Engineer: The target is beta-alanyl-CoA:ammonia lyase from Actinomycetota.

Target sequence: MELYGDVATELCIRSDGDEGLFAAYSSVEFLAPLHAGDFVEVRGRIVRTGTTSREISFEAYRYATPRPEVNASAADILDHPELAGRATGTCVVKKDRQRR

Starting minibinder: MVERVRRIAERIVRRRLGSPSLNMILIVSFLLMLAMAMENMSKKEALRQLDDQESKAVSFLEKNGLQLEKEASKEIYSEVKKLVEQ

Here is the predicted structure of the unmutated complex.
């Protein structure tokens, strides 16, 4: 249950060489329901950079869904992934910890 | 605080739902990230953000007919707010 935290940590590592600390959300949205067997991808990107702050946009996409009517392991990749959730938050990397 | 919130969420999800649905995973993921931030917030601000997240999650779950997840979410946020008020 840590999908967004892992994305935020990766972005701070790529940006600064430090895991950073999540400080706040500025928005959170729940947009479409997910169902058992759906395949979900969390995407993140830094959308604003301050001296110590990194504003991150998060999106959760449903990109595949099971096809149990075909067989027990069948699934399809969606032509158009569905946005299931969205959030914006801020991670902080103190200046003395920024390595990049 | 994150560990205590995670334990609350896991206990309630197991009791009410058995295992987490993907919707509960998404909702709890947002809650755990807020829990990381709450160490550096006033109690008033933490409670305000918890209320805001709860309202959005419950509204979404109700609109989509996800009654068991709605009740689990309401209990999770209630217990986390009690934790913050200590």
């Amino acid at each position: 249950m840590e999908l967004y935290g892992d994305v935020a940590t990766e972005l701070c590592i790529r940006s600064d060489g430090d895991e950073g600390l999540f400080a706040a959300y500025s928005s959170v949205e729940f947009l479409a329901p997910l169902h058992a067997g759906d395949f979900v991808e969390v995407r993140g990107r830094i959308v604003r950079t301050g001296t110590t702050s990194r504003e991150i946009s998060f999106e959760a996409y449903r990109y595949a869904t099971p096809r149990p009517e075909v067989n027990a392991s069948a699934a399809d990749i969606l032509d158009h992934p569905e946005l299931a959730g969205r959030a914006t938050g801020t991670c902080v990397v103190k200046k003395d910890r920024q390595r990049r | 605080m994150v560990e205590r919130v995670r334990r609350i969420a896991e206990r309630i999800v197991r009791r009410r739902l058995g295992s987490p649905s993907l919707n509960m995973i998404l909702i709890v993921s947002f809650l755990l990230m807020l829990a990381m931030a709450m160490e550096n917030m006033s109690k008033k601000e933490a409670l305000r953000q918890l209320d805001d997240q709860e309202s959005k999650a419950v509204s979404f779950l109700e609109k989509n007919g996800l009654q068991l997840e709605k009740e689990a979410s309401k209990e999770i946020y209630s217990e986390v707010k009690k934790l913050v008020e200590q």

All complexes here are modeled, and the binding outcomes are predicted from them rather than measured.

Would the binder variant M33->Q/M36->Q be expected to bind less well than the starting design?

Analyst: Yes, less well. Binder M33 lies against target Y4, F22, Y25 and F58, and binder M36 also meets F22. With both glutamines, the binder cannot be placed reliably. Polar amides probably suit this aromatic patch poorly. The starting design remains the template, the best so far, on which each variant is built.

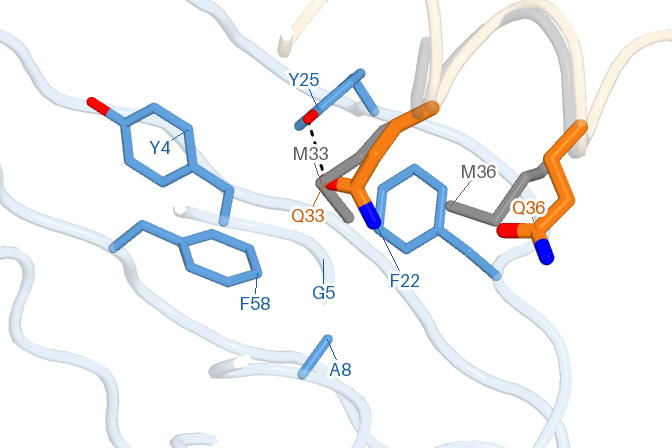
M33->Q/M36->Q, with old side chains gray, new ones orange, and target residues including Y4, F22, Y25 and F58 blue. The close-ups each come from a single predicted structure, whose polar contacts are dashed; the text follows the consensus of the predictions, so the two can differ.

Engineer: Is predicted binding lower or higher after F60->V/L66->R?

Analyst: Lower. Binder F60 covers target F30, L31, A32 and P33, while L66, in a binder loop, has no consistent partner. The variant's pose is uncertain. Valine may be too short to cover that stretch, though the arginine could also contribute.

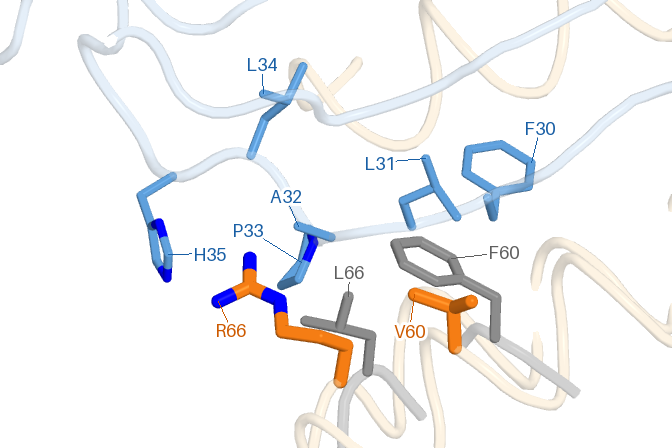
F60->V/L66->R beside target residues F30 through H35.

Engineer: Tell me plainly whether Q49->E/Q53->H helps or harms predicted binding.

Analyst: It helps greatly, and this becomes the template. In the binder's third helix, Q53 only grazes target Y25, V28 and F30, whereas H53 rests against them and hydrogen bonds to Y25. Binder position 49 just brushes Y25 before and after. The histidine ring seems the likelier contributor, but the swaps come together and contacts also shift elsewhere.

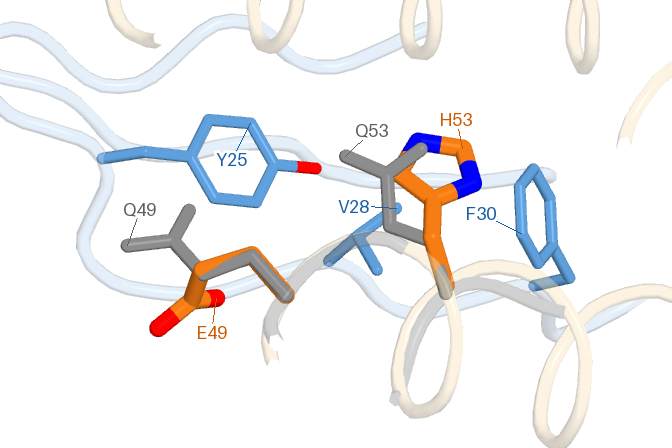
Q49->E/Q53->H with target Y25, V28 and F30.

Engineer: Would N23->T/S29->L be a step backward?

Analyst: Yes, predicted binding worsens sharply. In the binder's second helix, N23 hydrogen bonds to the backbone of target L34, and S29 to that of target Y4. No dependable pose emerges for the variant. A leucine side chain cannot hydrogen bond and threonine has a shorter reach than asparagine, so either could be responsible.

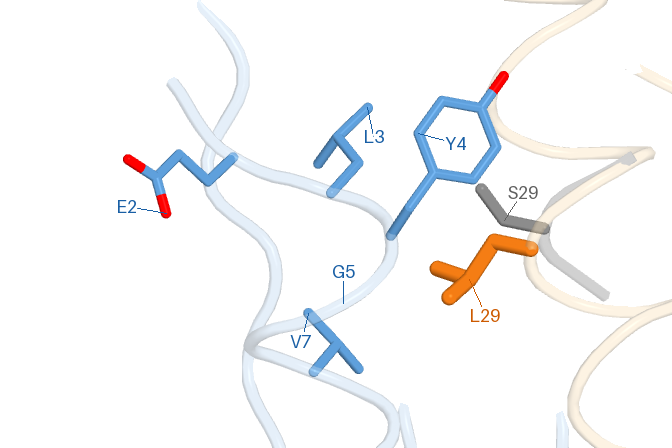
S29->L near target E2, L3, Y4 and G5.

Engineer: Can you tell me whether E10->T/F60->Y damages the interface?

Analyst: Yes, binding is predicted to suffer badly. Binder E10 touches target M1, and binder F60 lies over target F30, A32 and P33. The variant has no trustworthy placement. Tyrosine's hydroxyl might lack room or a polar partner there, but its effect cannot be separated from the threonine's.

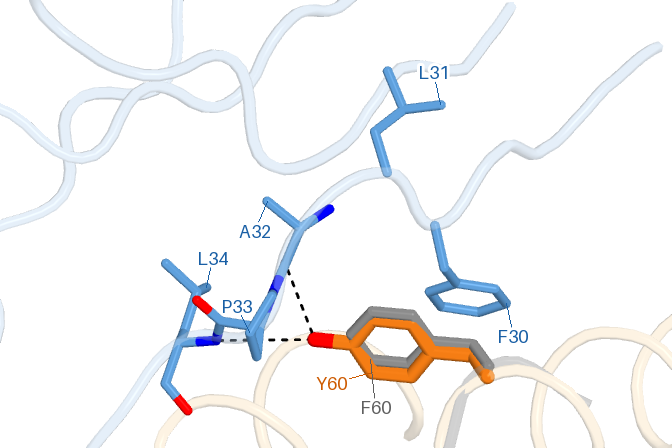
F60->Y alongside target residues F30 through L34.

Engineer: Would the F30->L/L68->K variant bind less well than the template?

Analyst: No, it is predicted to bind better, and both swaps carry forward. Binder F30 meets target V28, F30, G85, R86 and A87. The leucine instead contacts target Y4, Y25 and F30, with a backbone hydrogen bond to Y25, while binder M33 gains target Y4 and G5. A smaller side chain may let the helix settle differently, although some other contacts are lost. Binder position 68 has no lasting contact either way, but an indirect contribution remains possible.

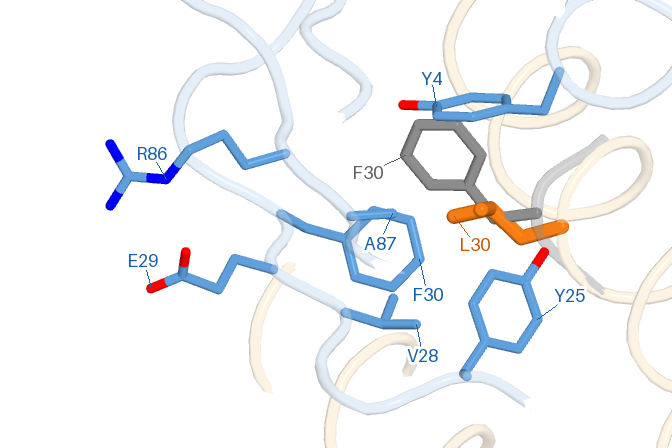
Binder F30->L among target Y4, Y25, V28, F30, R86 and A87.

Engineer: Is modeled binding lower or higher after V28->I/M33->R?

Analyst: Much lower, with no reliable pose. Binder V28 touches target M1, while binder M33 sits among target Y4, G5, F22 and Y25. Burying arginine's charge there seems more disruptive than enlarging valine to isoleucine, though the pair leaves that unresolved.

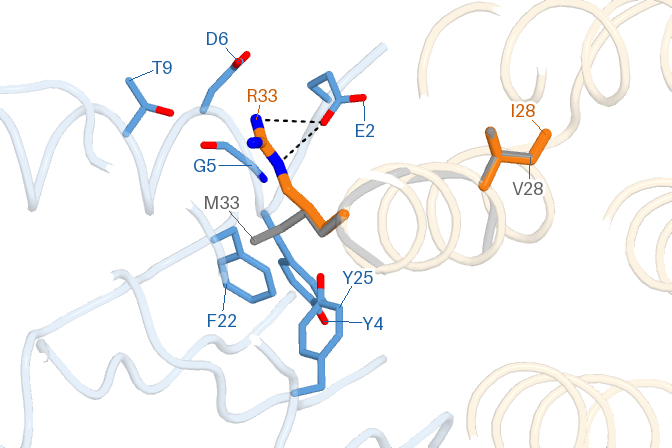
V28->I/M33->R with target residues including Y4, G5, F22 and Y25.

Engineer: Plainly, does V13->I/Q67->E help or harm?

Analyst: It helps in the prediction and becomes the template. In the binder's first helix, V13 has no regular partner, but I13 reaches target M1. Binder position 67 makes no sustained contact before or after, and binder M36 loses target L21. The added nonpolar contact may explain the gain, but neither swap is isolated.

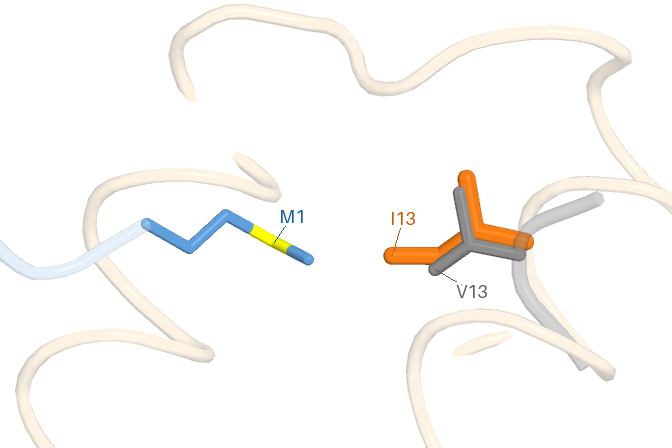
V13->I next to target M1.

Engineer: Would R6->M set this binder back?

Analyst: Yes, computed binding worsens. Binder R6, also in the first helix, forms a salt bridge with target E2. Methionine trades that for contact with target M1. Since this swap stands alone, it suggests the charge pair is worth more here than extra nonpolar packing.

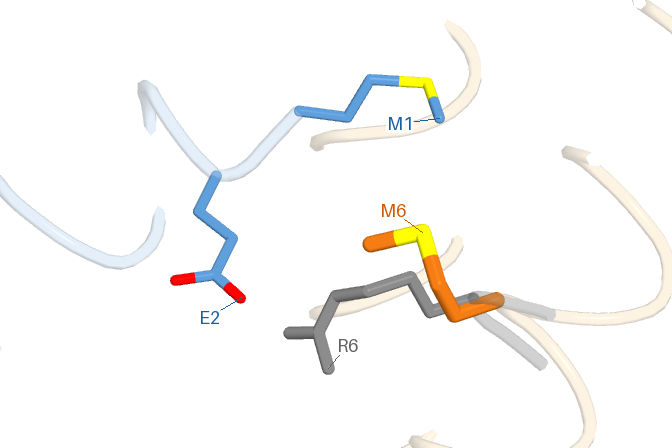
R6->M with target M1 and E2.

Engineer: Could you say whether S29->D damages the interface?

Analyst: No, it is predicted to benefit binding, so D29 joins the template. Binder S29 hydrogen bonds to the backbone of target L3 and Y4. Aspartate bonds to the backbone of Y4 and G5 while resting against L3 and Y4. Those bonds sit at the start of a target helix, where exposed backbone NH groups often favor a short, negatively charged side chain. Such helix capping plausibly explains the gain.

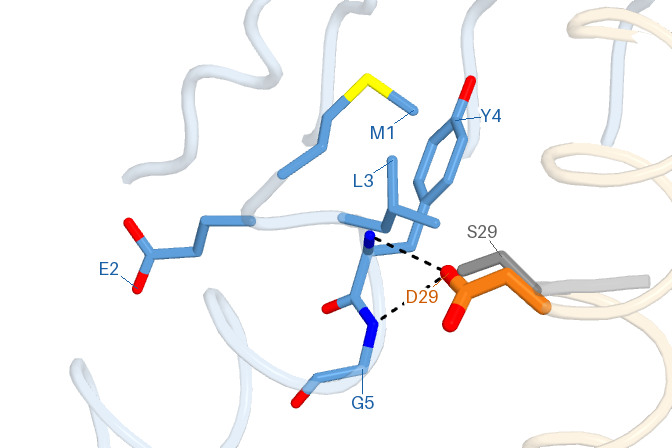
S29->D beside target residues M1 through G5.

Engineer: Would N23->R/D29->E bind less well than this template?

Analyst: Yes, far less well by prediction, and its placement is unclear. Binder N23 holds the backbone of target L34, and binder D29 that of target Y4 and G5. Both replacements are longer and may overshoot those partners, even though glutamate preserves the charge.

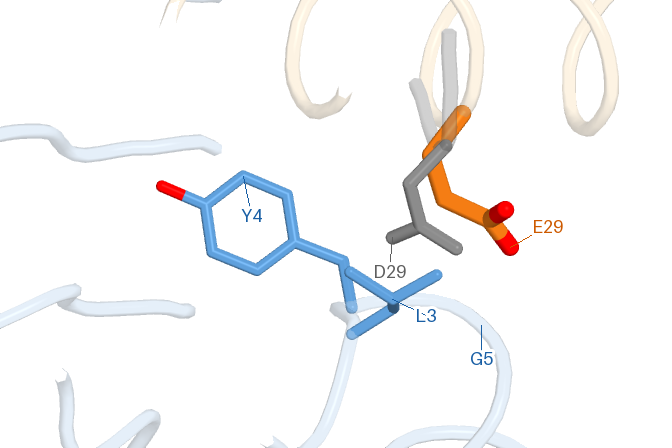
D29->E with target L3, Y4 and G5.

Engineer: Does M36->H/F60->M leave predicted binding lower or higher?

Analyst: Neither; essentially the same, so the template stays. Binder M36 contacts target L21 and F22, whereas histidine only skims F22. Binder M60 keeps the phenylalanine's contacts with target F30, A32 and P33. Unless opposing effects cancel, position 36 seems tolerant and position 60 can manage without a ring.

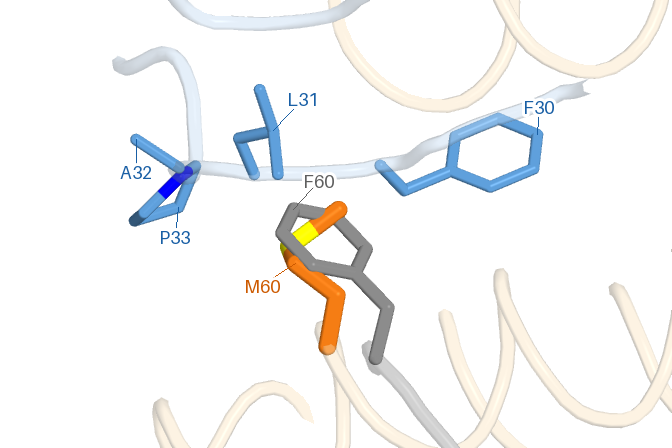
F60->M beside target F30, L31, A32 and P33.

Engineer: Tell me whether N23->T alone helps or harms.

Analyst: It harms predicted binding severely. Threonine keeps a hydrogen bond to the backbone of target L34 but loses asparagine's packing against that residue. Binder I25 also loses target M1, and binder K56 loses its hydrogen bond to the backbone of target V28. Asparagine's shape apparently helps seat the wider interface.

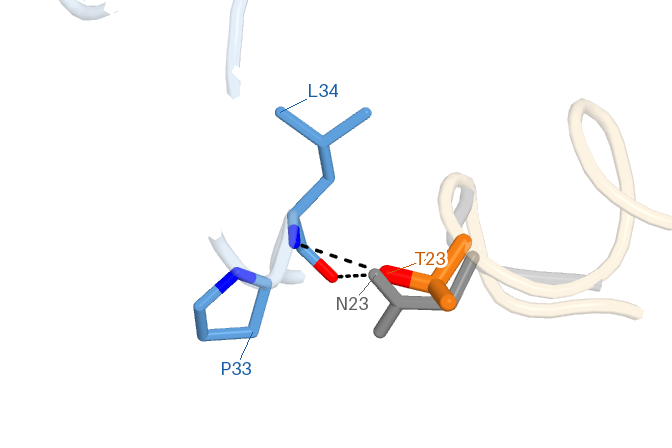
N23->T with target P33 and L34.

Engineer: Would I27->M/F60->R be a step backward?

Analyst: Yes, a large one in the prediction, with no convincing pose. Binder I27 and F60 converge on target F30 from neighboring helices, and F60 also covers target A32 and P33. Arginine's charge probably suits that nonpolar surface poorly, though losing isoleucine's branched shape could matter too.

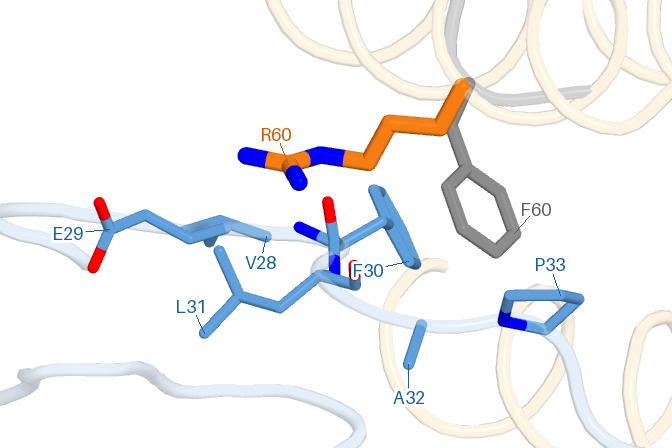
F60->R, with the variant laid onto the template's pose, near target residues V28 through P33.

Engineer: Can you tell whether N23->L/N64->Q damages the interface?

Analyst: Yes, modeled binding suffers heavily. Binder L23 touches target F30, giving up asparagine's packing and backbone hydrogen bond at target L34. Binder L26 also loses that leucine, and binder H53 loses target V28. Binder position 64 keeps its contact with target P33, so suspicion falls mainly on position 23.

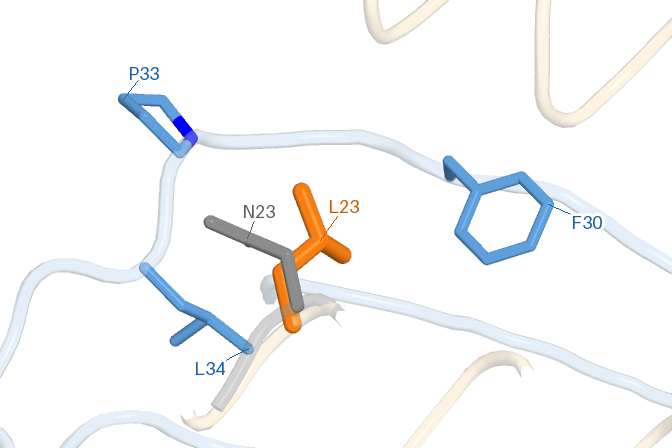
N23->L near target F30, P33 and L34.

Engineer: Would the L30->R/A37->Q variant be expected to bind less well?

Analyst: Yes, much less well. Binder L30 nestles among target Y4, Y25 and F30, and binder A37 fits against target F22 and A23. The new contacts are too uncertain to describe. Both swaps add bulk and polarity where the fit is probably close and nonpolar.

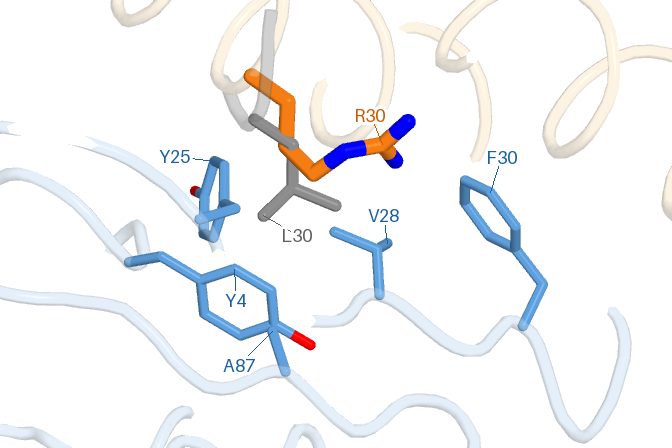
L30->R among target Y4, Y25, V28, F30 and A87.

Engineer: Is computed binding lower or higher after M33->K/L66->M?

Analyst: Far lower, without a credible pose. Binder L66 only brushes target P33, whereas binder M33 engages target Y4, G5, F22 and Y25. Lysine has a similar length to methionine but a charged tip. Together with the glutamine and arginine variants, this suggests the site prefers a nonpolar side chain, although each carries another swap.

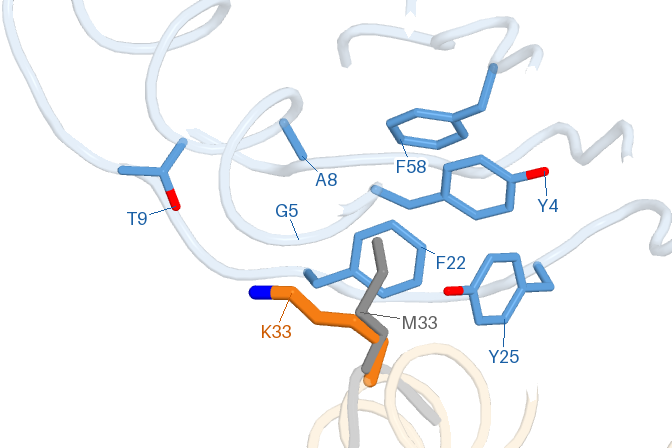
M33->K with target residues including Y4, G5, F22, Y25 and F58.

Engineer: In plain terms, does I25->E/D29->P help or harm?

Analyst: It does great harm to predicted binding. Binder I25 lies against target M1 and L3, while glutamate scarcely reaches M1. Proline touches target M1 and Y4 but lacks aspartate's hydrogen bonds to the Y4 and G5 backbone. Lost packing, lost capping and proline's strain on the binder helix could all contribute.

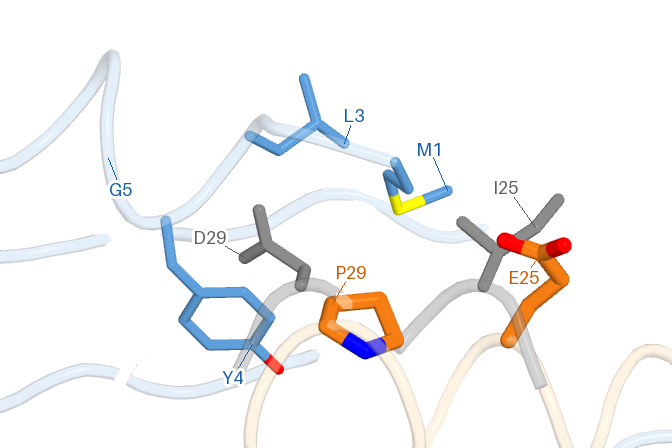
I25->E/D29->P beside target M1, L3, Y4 and G5.

Engineer: Would I25->Y/L66->D move the binder backward?

Analyst: Yes, predicted binding drops steeply and the pose becomes uncertain. Tyrosine may be too bulky where binder I25 meets target M1 and L3. Binder L66 has only glancing contact with target P33, but aspartate could unsettle the binder's loop. The contacts cannot decide between these explanations.

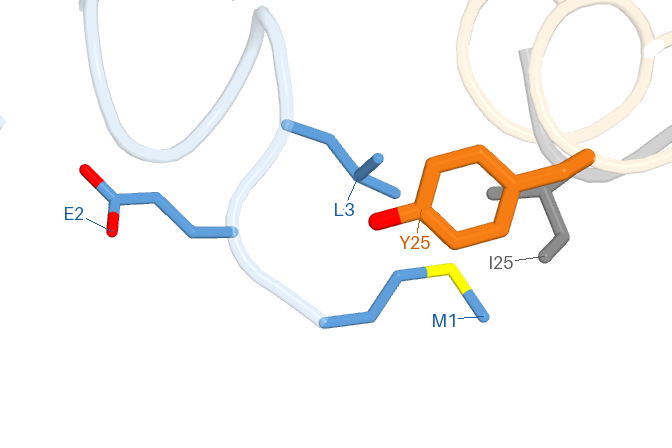
I25->Y with target M1, E2 and L3.

Engineer: Which design comes out best overall?

Analyst: The template carrying V13->I/S29->D/F30->L/Q49->E/Q53->H/Q67->E/L68->K. It is predicted to bind far better than the starting design, and its interface is modeled with confidence.

Final sequence: MVERVRRIAERIIRRRLGSPSLNMILIVDLLLMLAMAMENMSKKEALRELDDHESKAVSFLEKNGLEKEKEASKEIYSEVKKLVEQ

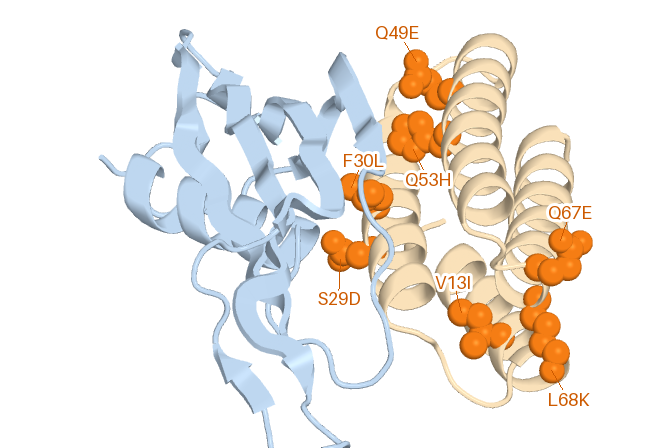
The whole final complex, with the target pale blue, the binder pale orange and side chains that differ from the start as orange spheres.

Engineer: What does this target want from a binder?

Analyst: The predictions favor a largely nonpolar helix face with short polar side chains gripping the target's backbone. Single swaps give the clearest support: binder N23 at target L34, binder D29 at target Y4 and G5, and arginine over methionine at binder position 6, though its salt bridge to target E2 is not among the final contacts.

Paired swaps suggest the rest. They favor binder I25 against target M1 and L3, and binder L30 and M33 in the aromatic patch of target Y4, F22, Y25 and F30. On the binder's third helix, they favor H53 beside target Y25 and V28, and phenylalanine or methionine at position 60 over target F30, A32 and P33.

The predictions argue against replacing binder N23, putting longer side chains or proline at 29, or bringing charge to 25, 30, 33 or 60. Variants with glutamine at 33 or tyrosine at 25 or 60 also fare poorly, so close fit and nonpolar character both appear to matter there.